# Side-chain recognition between a minibinder and a CheY-like chemotaxis protein

The surface covered by the binder on this CheY-like chemotaxis protein from Rhizobiaceae consisted of a helical face and the loops beside it. Aromatic side chains lay at its center, with charged and polar groups around them.

Target sequence: MPILFYVDDSKDDLFYLDYIRRKQQVDVDLFCFSNPEAAFEALEERLERGDSVPDVLIADLYMPLDSGSSLIARLRRDERFSAMRLGICSGSDAVEDRERALAAGADFYLEKPLDFTGFFRNR

Starting minibinder, 79 residues: QNINVSFEEFLALVEEAAEKGFAAFAESFRRELGMKEEAFSALQEVSGNFGEARTEEDKRETAFAILVILKRLQRLKNQ

Co-folded model of the target and the binder:
Amino acid sequence: MPILFYVDDSKDDLFYLDYIRRKQQVDVDLFCFSNPEAAFEALEERLERGDSVPDVLIADLYMPLDSGSSLIARLRRDERFSAMRLGICSGSDAVEDRERALAAGADFYLEKPLDFTGFFRNR
Amino acid sequence: QNINVSFEEFLALVEEAAEKGFAAFAESFRRELGMKEEAFSALQEVSGNFGEARTEEDKRETAFAILVILKRLQRLKNQ
Repeated sequence: MPILFYVDDSKDDLFYLDYIRRKQQVDVDLFCFSNPEAAFEALEERLERGDSVPDVLIADLYMPLDSGSSLIARLRRDERFSAMRLGICSGSDAVEDRERALAAGADFYLEKPLDFTGFFRNR
Repeated sequence: QNINVSFEEFLALVEEAAEKGFAAFAESFRRELGMKEEAFSALQEVSGNFGEARTEEDKRETAFAILVILKRLQRLKNQ
């Protein structure tokens, strides 16, 4: 079963993705985090336990104190997580935001509202 | 929240929309919020879930999912 980490400070958007997972009966192990540090700590704990890293991590572009782009760039520079697909999501379709996400090292960019189509395509 | 309505008021509006048909409800937001097919498709799907809901918990949960979609679309319109 694929593992997905989703990082977003918005409780509404965290709820929404889990709601869609349940209603579409998507066979994914979804872990949600309200901030980048919580997500990174969970990644390190998995390594310590000998658990597999997630298959995909998606971070919201705009979060308080830190951006999803900063988290993505940090993960891309860390060889321990090189096998993960890294995505950025936003409520914006602005070209500048898409370009920022890709420049930070994201493998893809998604516009909200999210669904699970294409999340695991082309690993 | 900056919106004029509480969640309970919003739930009542969704229930009223269900009585009149969600097609008209979704179409009014399509016209007002623009032509983004993915967002409109999400609204249609989640609105259909409301019509299928059998418990008050499922109705409230689904109404909240509709609200999340609408808040995002409204934010884009206000840019």

The target helix displayed Phe15, Tyr16 and Tyr19, flanked by Asp12 and Asp13 at one end and by Arg22, Lys23 and Gln24 at the other. Nearby ran the segments from Gly91 to Asp93 and from Glu111 to Asp115. The binder met this surface mainly through its third and fourth helices.

All structures and binding effects described here were computed rather than measured, and may be mistaken. Each design was made from, and compared with, the best sequence so far, called the template.

## Design 1: E32R/V68I

For E32R/V68I, the predicted binding verdict was neutral. Binder position 32, on helix 2, made no lasting contact with the target as either glutamate or arginine. On helix 4, Val68 lay against target Asp12 and Tyr16, and the larger isoleucine also reached Phe15. Binder Phe64 meanwhile lost contact with target Asp12, so packing may simply have been redistributed. The starting sequence remained the template.

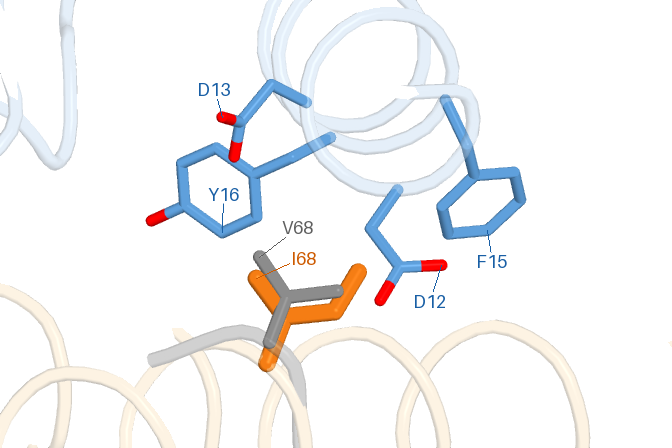
The V68I replacement with target Asp12, Asp13, Phe15 and Tyr16, showing the old side chain in gray, the new one in orange and the target residues in blue. Only one of the repeated predictions is pictured each time, with dashes for its possible hydrogen bonds; the discussion ignores those that don't recur across predictions.

## Design 2: N49Q/E61S

Computationally, the binder carrying N49Q/E61S bound far less favorably than the template. Asn49, on helix 3, had hydrogen-bonded to target Tyr19. Glu61, on helix 4, had rested against target Phe15 and Tyr19 and formed a salt bridge with Arg22. The variant could not be placed reliably on the target, so its contacts were unknown. Serine lacks the reach and charge of glutamate, and glutamine carries its amide farther out than asparagine, so either replacement could have been responsible. Neither was kept.

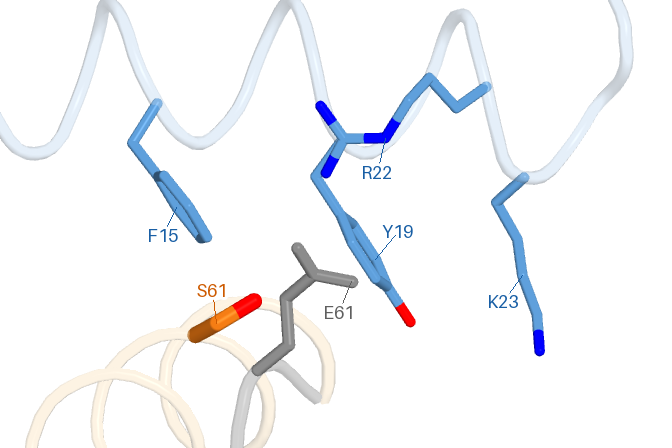
The E61S replacement with target Phe15, Tyr19, Arg22 and Lys23.

## Design 3: I69V

In the modelled complex, I69V was an affinity-neutral change. Binder Ile69, on helix 4, touched target Tyr16, and valine preserved this contact with one carbon fewer. Although binder Val46 no longer met target Tyr19, the smaller branched side chain appeared sufficient. The template retained isoleucine.

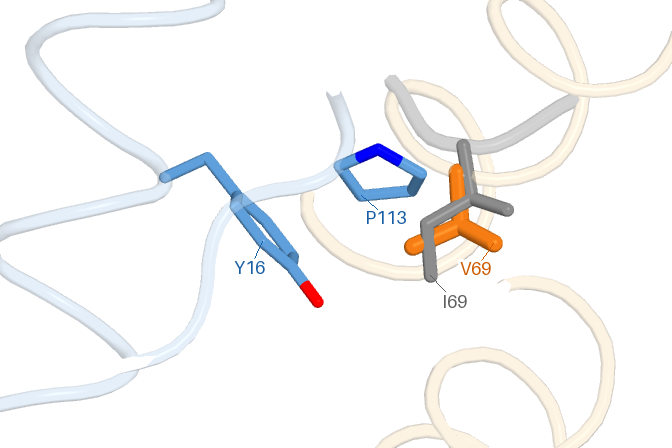
The I69V replacement beside target Tyr16 and Pro113.

## Design 4: E38K

The predicted affinity of the E38K variant came out ahead of the template's. Glu38, on binder helix 3, had no persistent partner, whereas lysine hydrogen-bonded to the backbone of target Glu111 and Pro113. An ammonium group can donate hydrogen bonds to carbonyl oxygens, which a carboxylate cannot do, and its charge probably also suited a segment bearing Glu111 and Asp115. E38K was carried forward.

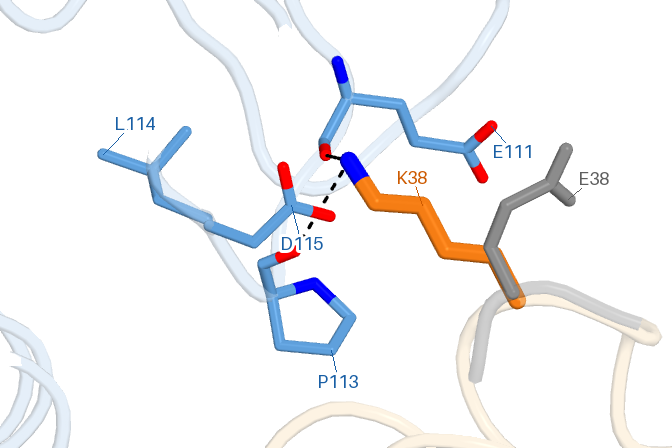
The E38K replacement with target Glu111, Pro113, Leu114 and Asp115.

## Design 5: F64R

The computed outcome of F64R for engagement of the target was essentially no change. Phe64, on binder helix 4, lay against target Asp12 and Phe15, while arginine touched only Phe15. Its long side chain may have substituted adequately for the ring there. The replacement was not adopted.

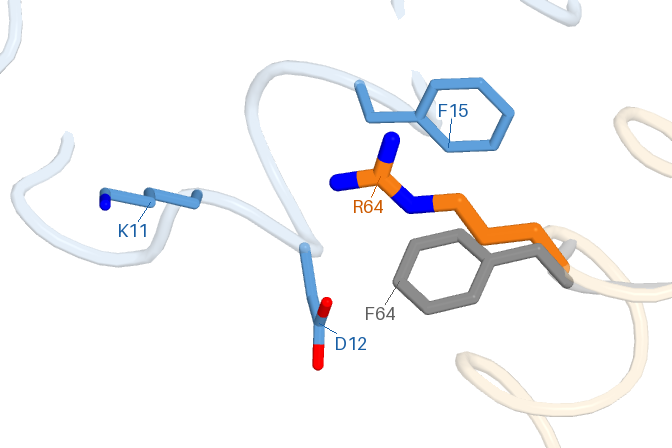
The F64R replacement near target Lys11, Asp12 and Phe15.

## Design 6: A65S

When binding was modelled for A65S, the result was a loss relative to the template. Ala65, on binder helix 4, sat against target Tyr16 and Tyr19, and serine had the same neighbors, so contacts alone did not explain the loss. A plausible cost was the removal of a hydroxyl from water without a compensating hydrogen bond to the target. Alanine stayed.

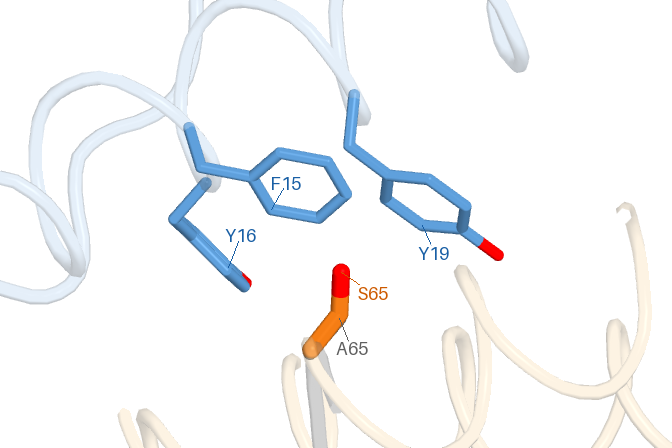
The A65S replacement with target Phe15, Tyr16 and Tyr19.

## Design 7: L13Q/V68I

For L13Q/V68I, the predicted verdict on binding was favorable. Binder position 13, on helix 1, had no stable target contact before or after. Ile68 again added target Phe15 to valine's contacts with Asp12 and Tyr16, and binder Phe64 again let go of target Asp12. Because the same rearrangement had accompanied a neutral result in Design 1, it did not readily explain the gain. Neither replacement was examined alone, so neither could be given the credit. Both joined E38K in the template.

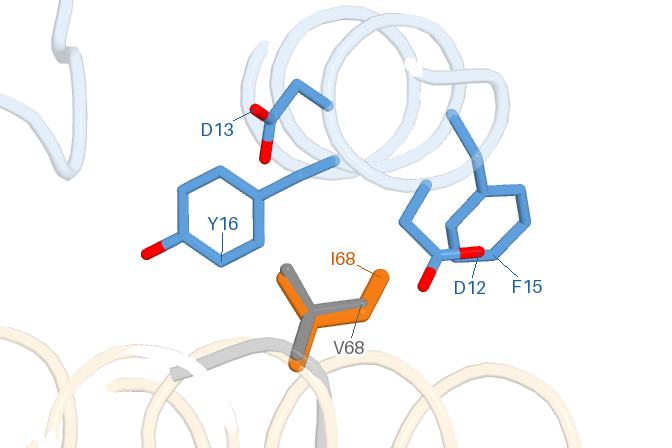
The V68I replacement among target Asp12, Asp13, Phe15 and Tyr16.

## Design 8: I68H

The binder carrying I68H was computed to bind less favorably than the template. Histidine kept the contacts with target Asp12 and Tyr16 and gained a hydrogen bond to Asp13, but gave up Phe15. The new polar interaction apparently did not repay the loss of an aliphatic surface beside the aromatic rings. Ile68 was retained.

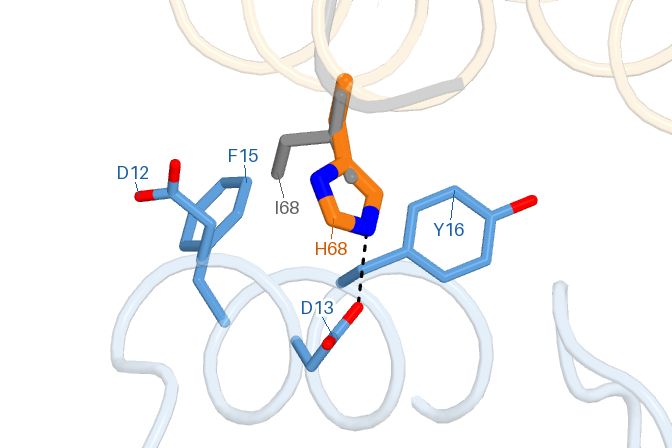
The I68H replacement with target Asp12, Asp13, Phe15 and Tyr16.

## Design 9: E61D

In the predicted complex, E61D was neutral for affinity. Although shorter by a methylene group, aspartate reproduced both the packing of binder Glu61 against target Phe15 and Tyr19 and its salt bridge with Arg22. The site seemed to accept a carboxylate at either length. The template kept glutamate.

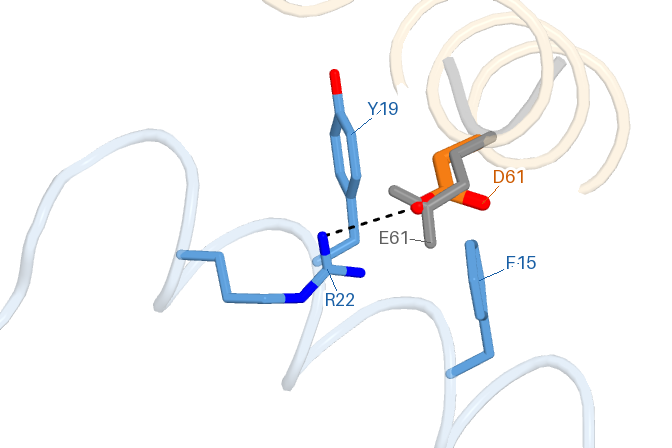
The E61D replacement beside target Phe15, Tyr19 and Arg22.

## Design 10: L73A

Set against the template, the L73A variant came out far ahead in predicted affinity. Neither leucine nor alanine at this position on binder helix 4 made sustained contact with the target, so the contacts offered no explanation. Alanine favors helices, and removing bulk may have let the binder settle differently, but this remained conjecture. L73A was carried forward.

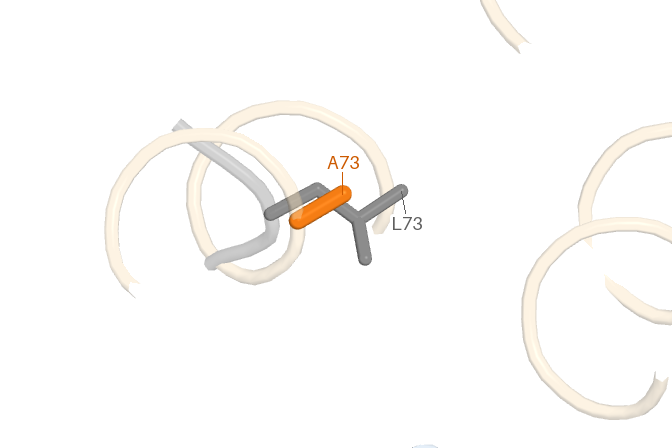
The L73A replacement, with no target residue close enough to be drawn.

## Design 11: E45H

E45H brought no appreciable change in modelled engagement of the target. Glu45, on binder helix 3, hydrogen-bonded to target Gln24, whereas histidine simply leaned against that residue. A hydrogen bond at the edge of a site competes with water and may have been worth no more than the packing that replaced it. The template was unchanged.

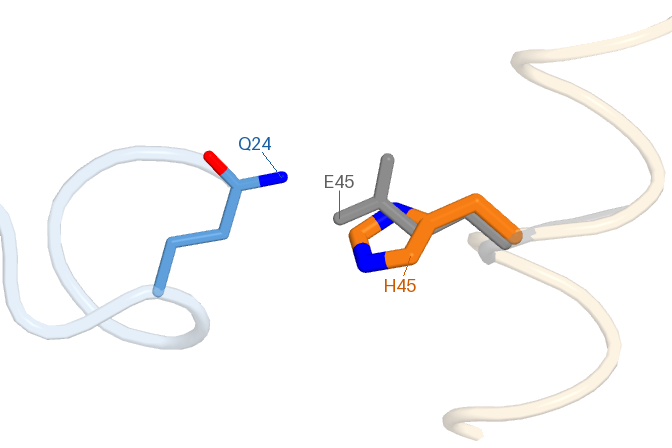
The E45H replacement next to target Gln24.

## Design 12: A42E

For the A42E variant, the binding prediction was a loss relative to the template. Ala42, on binder helix 3, rested on target Pro113. Glutamate kept that contact and also packed against and hydrogen-bonded to target Tyr16. The cost of confining a larger, charged group between these rings probably outweighed the added interactions. Alanine was retained.

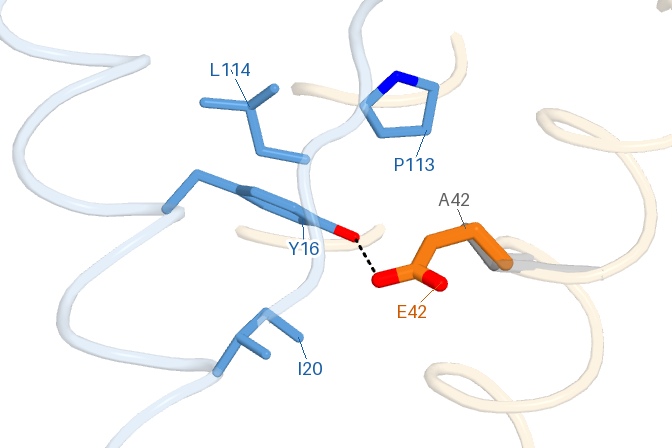
The A42E replacement with target Tyr16, Ile20, Pro113 and Leu114.

## Design 13: V46Q

The computed binding verdict on V46Q was neutral. Val46, on binder helix 3, touched target Tyr19, and glutamine added a hydrogen bond to that contact. However, binder Asn49 lost its own hydrogen bond to the same tyrosine, and binder Asp58 lost its salt bridge with target Lys23. Gains and losses seemed to cancel, and valine stayed.

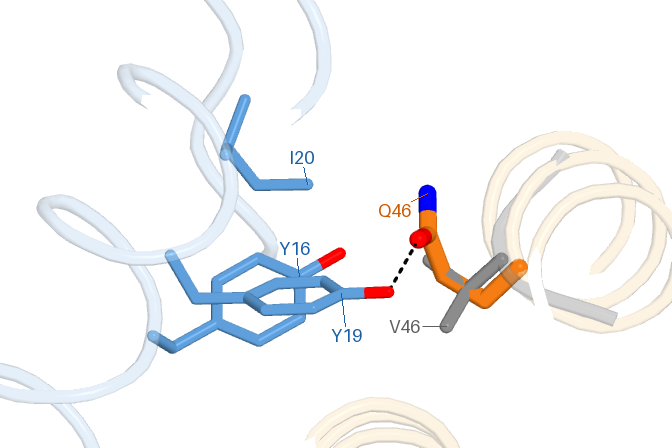
The V46Q replacement near target Tyr16, Tyr19 and Ile20.

## Design 14: F64R

Computationally, the binder carrying F64R bound comparably to the template, which now included L13Q/E38K/V68I/L73A. In this background Phe64 touched both Asp12 and Phe15 of the target. Arginine kept the Phe15 contact and this time formed a salt bridge with Asp12. With or without that ion pair it showed no predicted advantage over phenylalanine, and it was not adopted.

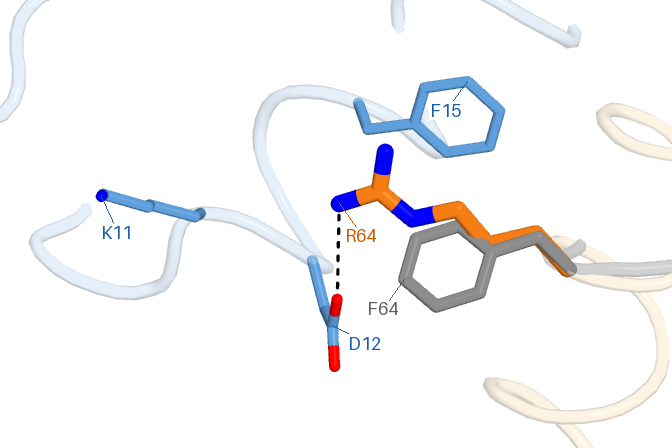
The F64R replacement with target Lys11, Asp12 and Phe15.

## Design 15: K38R/E61D

In the modelled complex, K38R/E61D was an affinity-neutral change. Binder Arg38 kept the hydrogen bond to the backbone of target Pro113 and lost the one to Glu111, while lying against both residues and forming a salt bridge with Asp115. Binder Asp61 again preserved the contacts of glutamate, and binder Asn49 came to touch target Lys23. Both replacements conserved charge, which may have mattered more than the exact partners. Neither was kept.

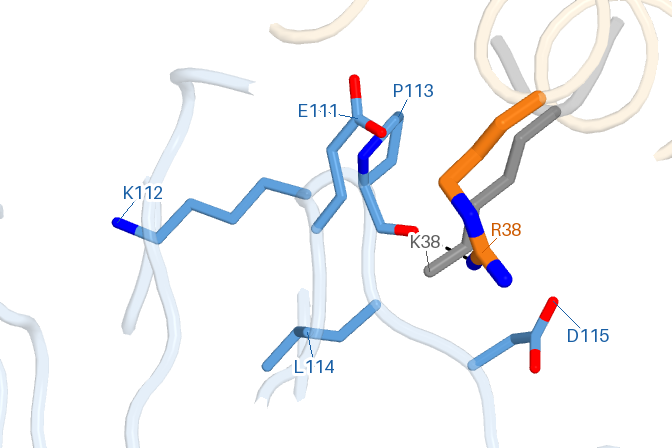
The K38R replacement with target Glu111, Lys112, Pro113, Leu114 and Asp115.

## Design 16: I69V

The predicted affinity of the I69V variant came out even with that of the current template. Valine maintained isoleucine's contact with target Tyr16 and here also met Pro113. As in Design 3, either branched hydrophobic residue seemed to serve, and isoleucine stayed.

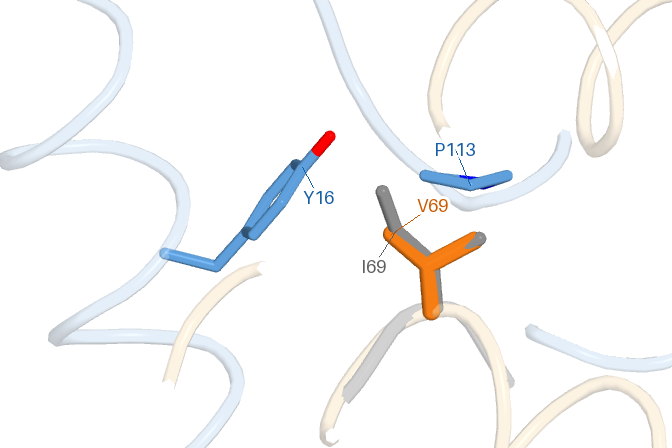
The I69V replacement with target Tyr16 and Pro113.

## The L13Q/E38K/V68I/L73A binder

The best sequence overall was that of Design 10. It was predicted to bind far better than the starting binder, and its interface was modelled with confidence.

Final sequence: QNINVSFEEFLAQVEEAAEKGFAAFAESFRRELGMKEKAFSALQEVSGNFGEARTEEDKRETAFAILIILKRAQRLKNQ

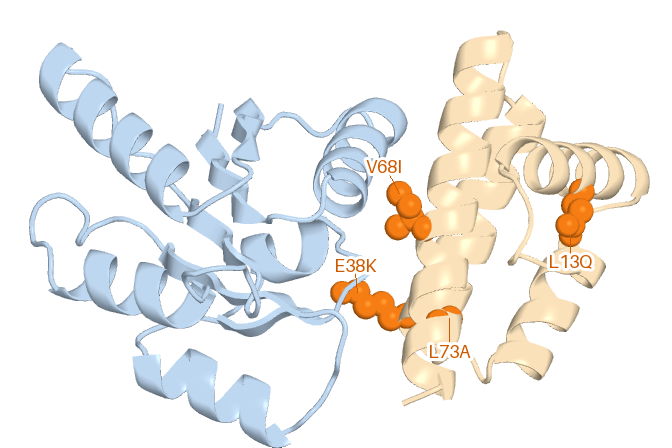
The whole final complex, with the target in pale blue, the binder in pale orange and the side chains changed by L13Q/E38K/V68I/L73A as orange spheres.

## What the target asked of a binder

At the center, the predictions favored nonpolar cover for target Phe15, Tyr16 and Tyr19, supplied by binder Val46, Phe64, Ala65, Ile68 and Ile69, with Ala42 against target Pro113. Binder Asn49 and Thr62 added hydrogen bonds to target Tyr19.

Around this center, the favored binder offered complementary charges. A long cationic side chain at position 38 reached the target backbone near Pro113, and a carboxylate of either length at position 61 paired with target Arg22. Binder Lys36, Asp58 and Arg72 paired with target Asp93, Lys23 and Asp13, respectively, although these positions were never varied. Outside the direct contacts, alanine was strongly preferred to leucine at binder position 73, while Gln13 was favored only as tested, together with Ile68.

Binder positions 45, 46, 64 and 69 tolerated the alternatives tried. The predictions argued against combining N49Q with E61S, and against serine at 65, glutamate at 42 or histidine at 68. Beside target Tyr16, they preferred alanine at binder positions 42 and 65 and a branched aliphatic residue at 68, even where a polar alternative offered a new hydrogen bond.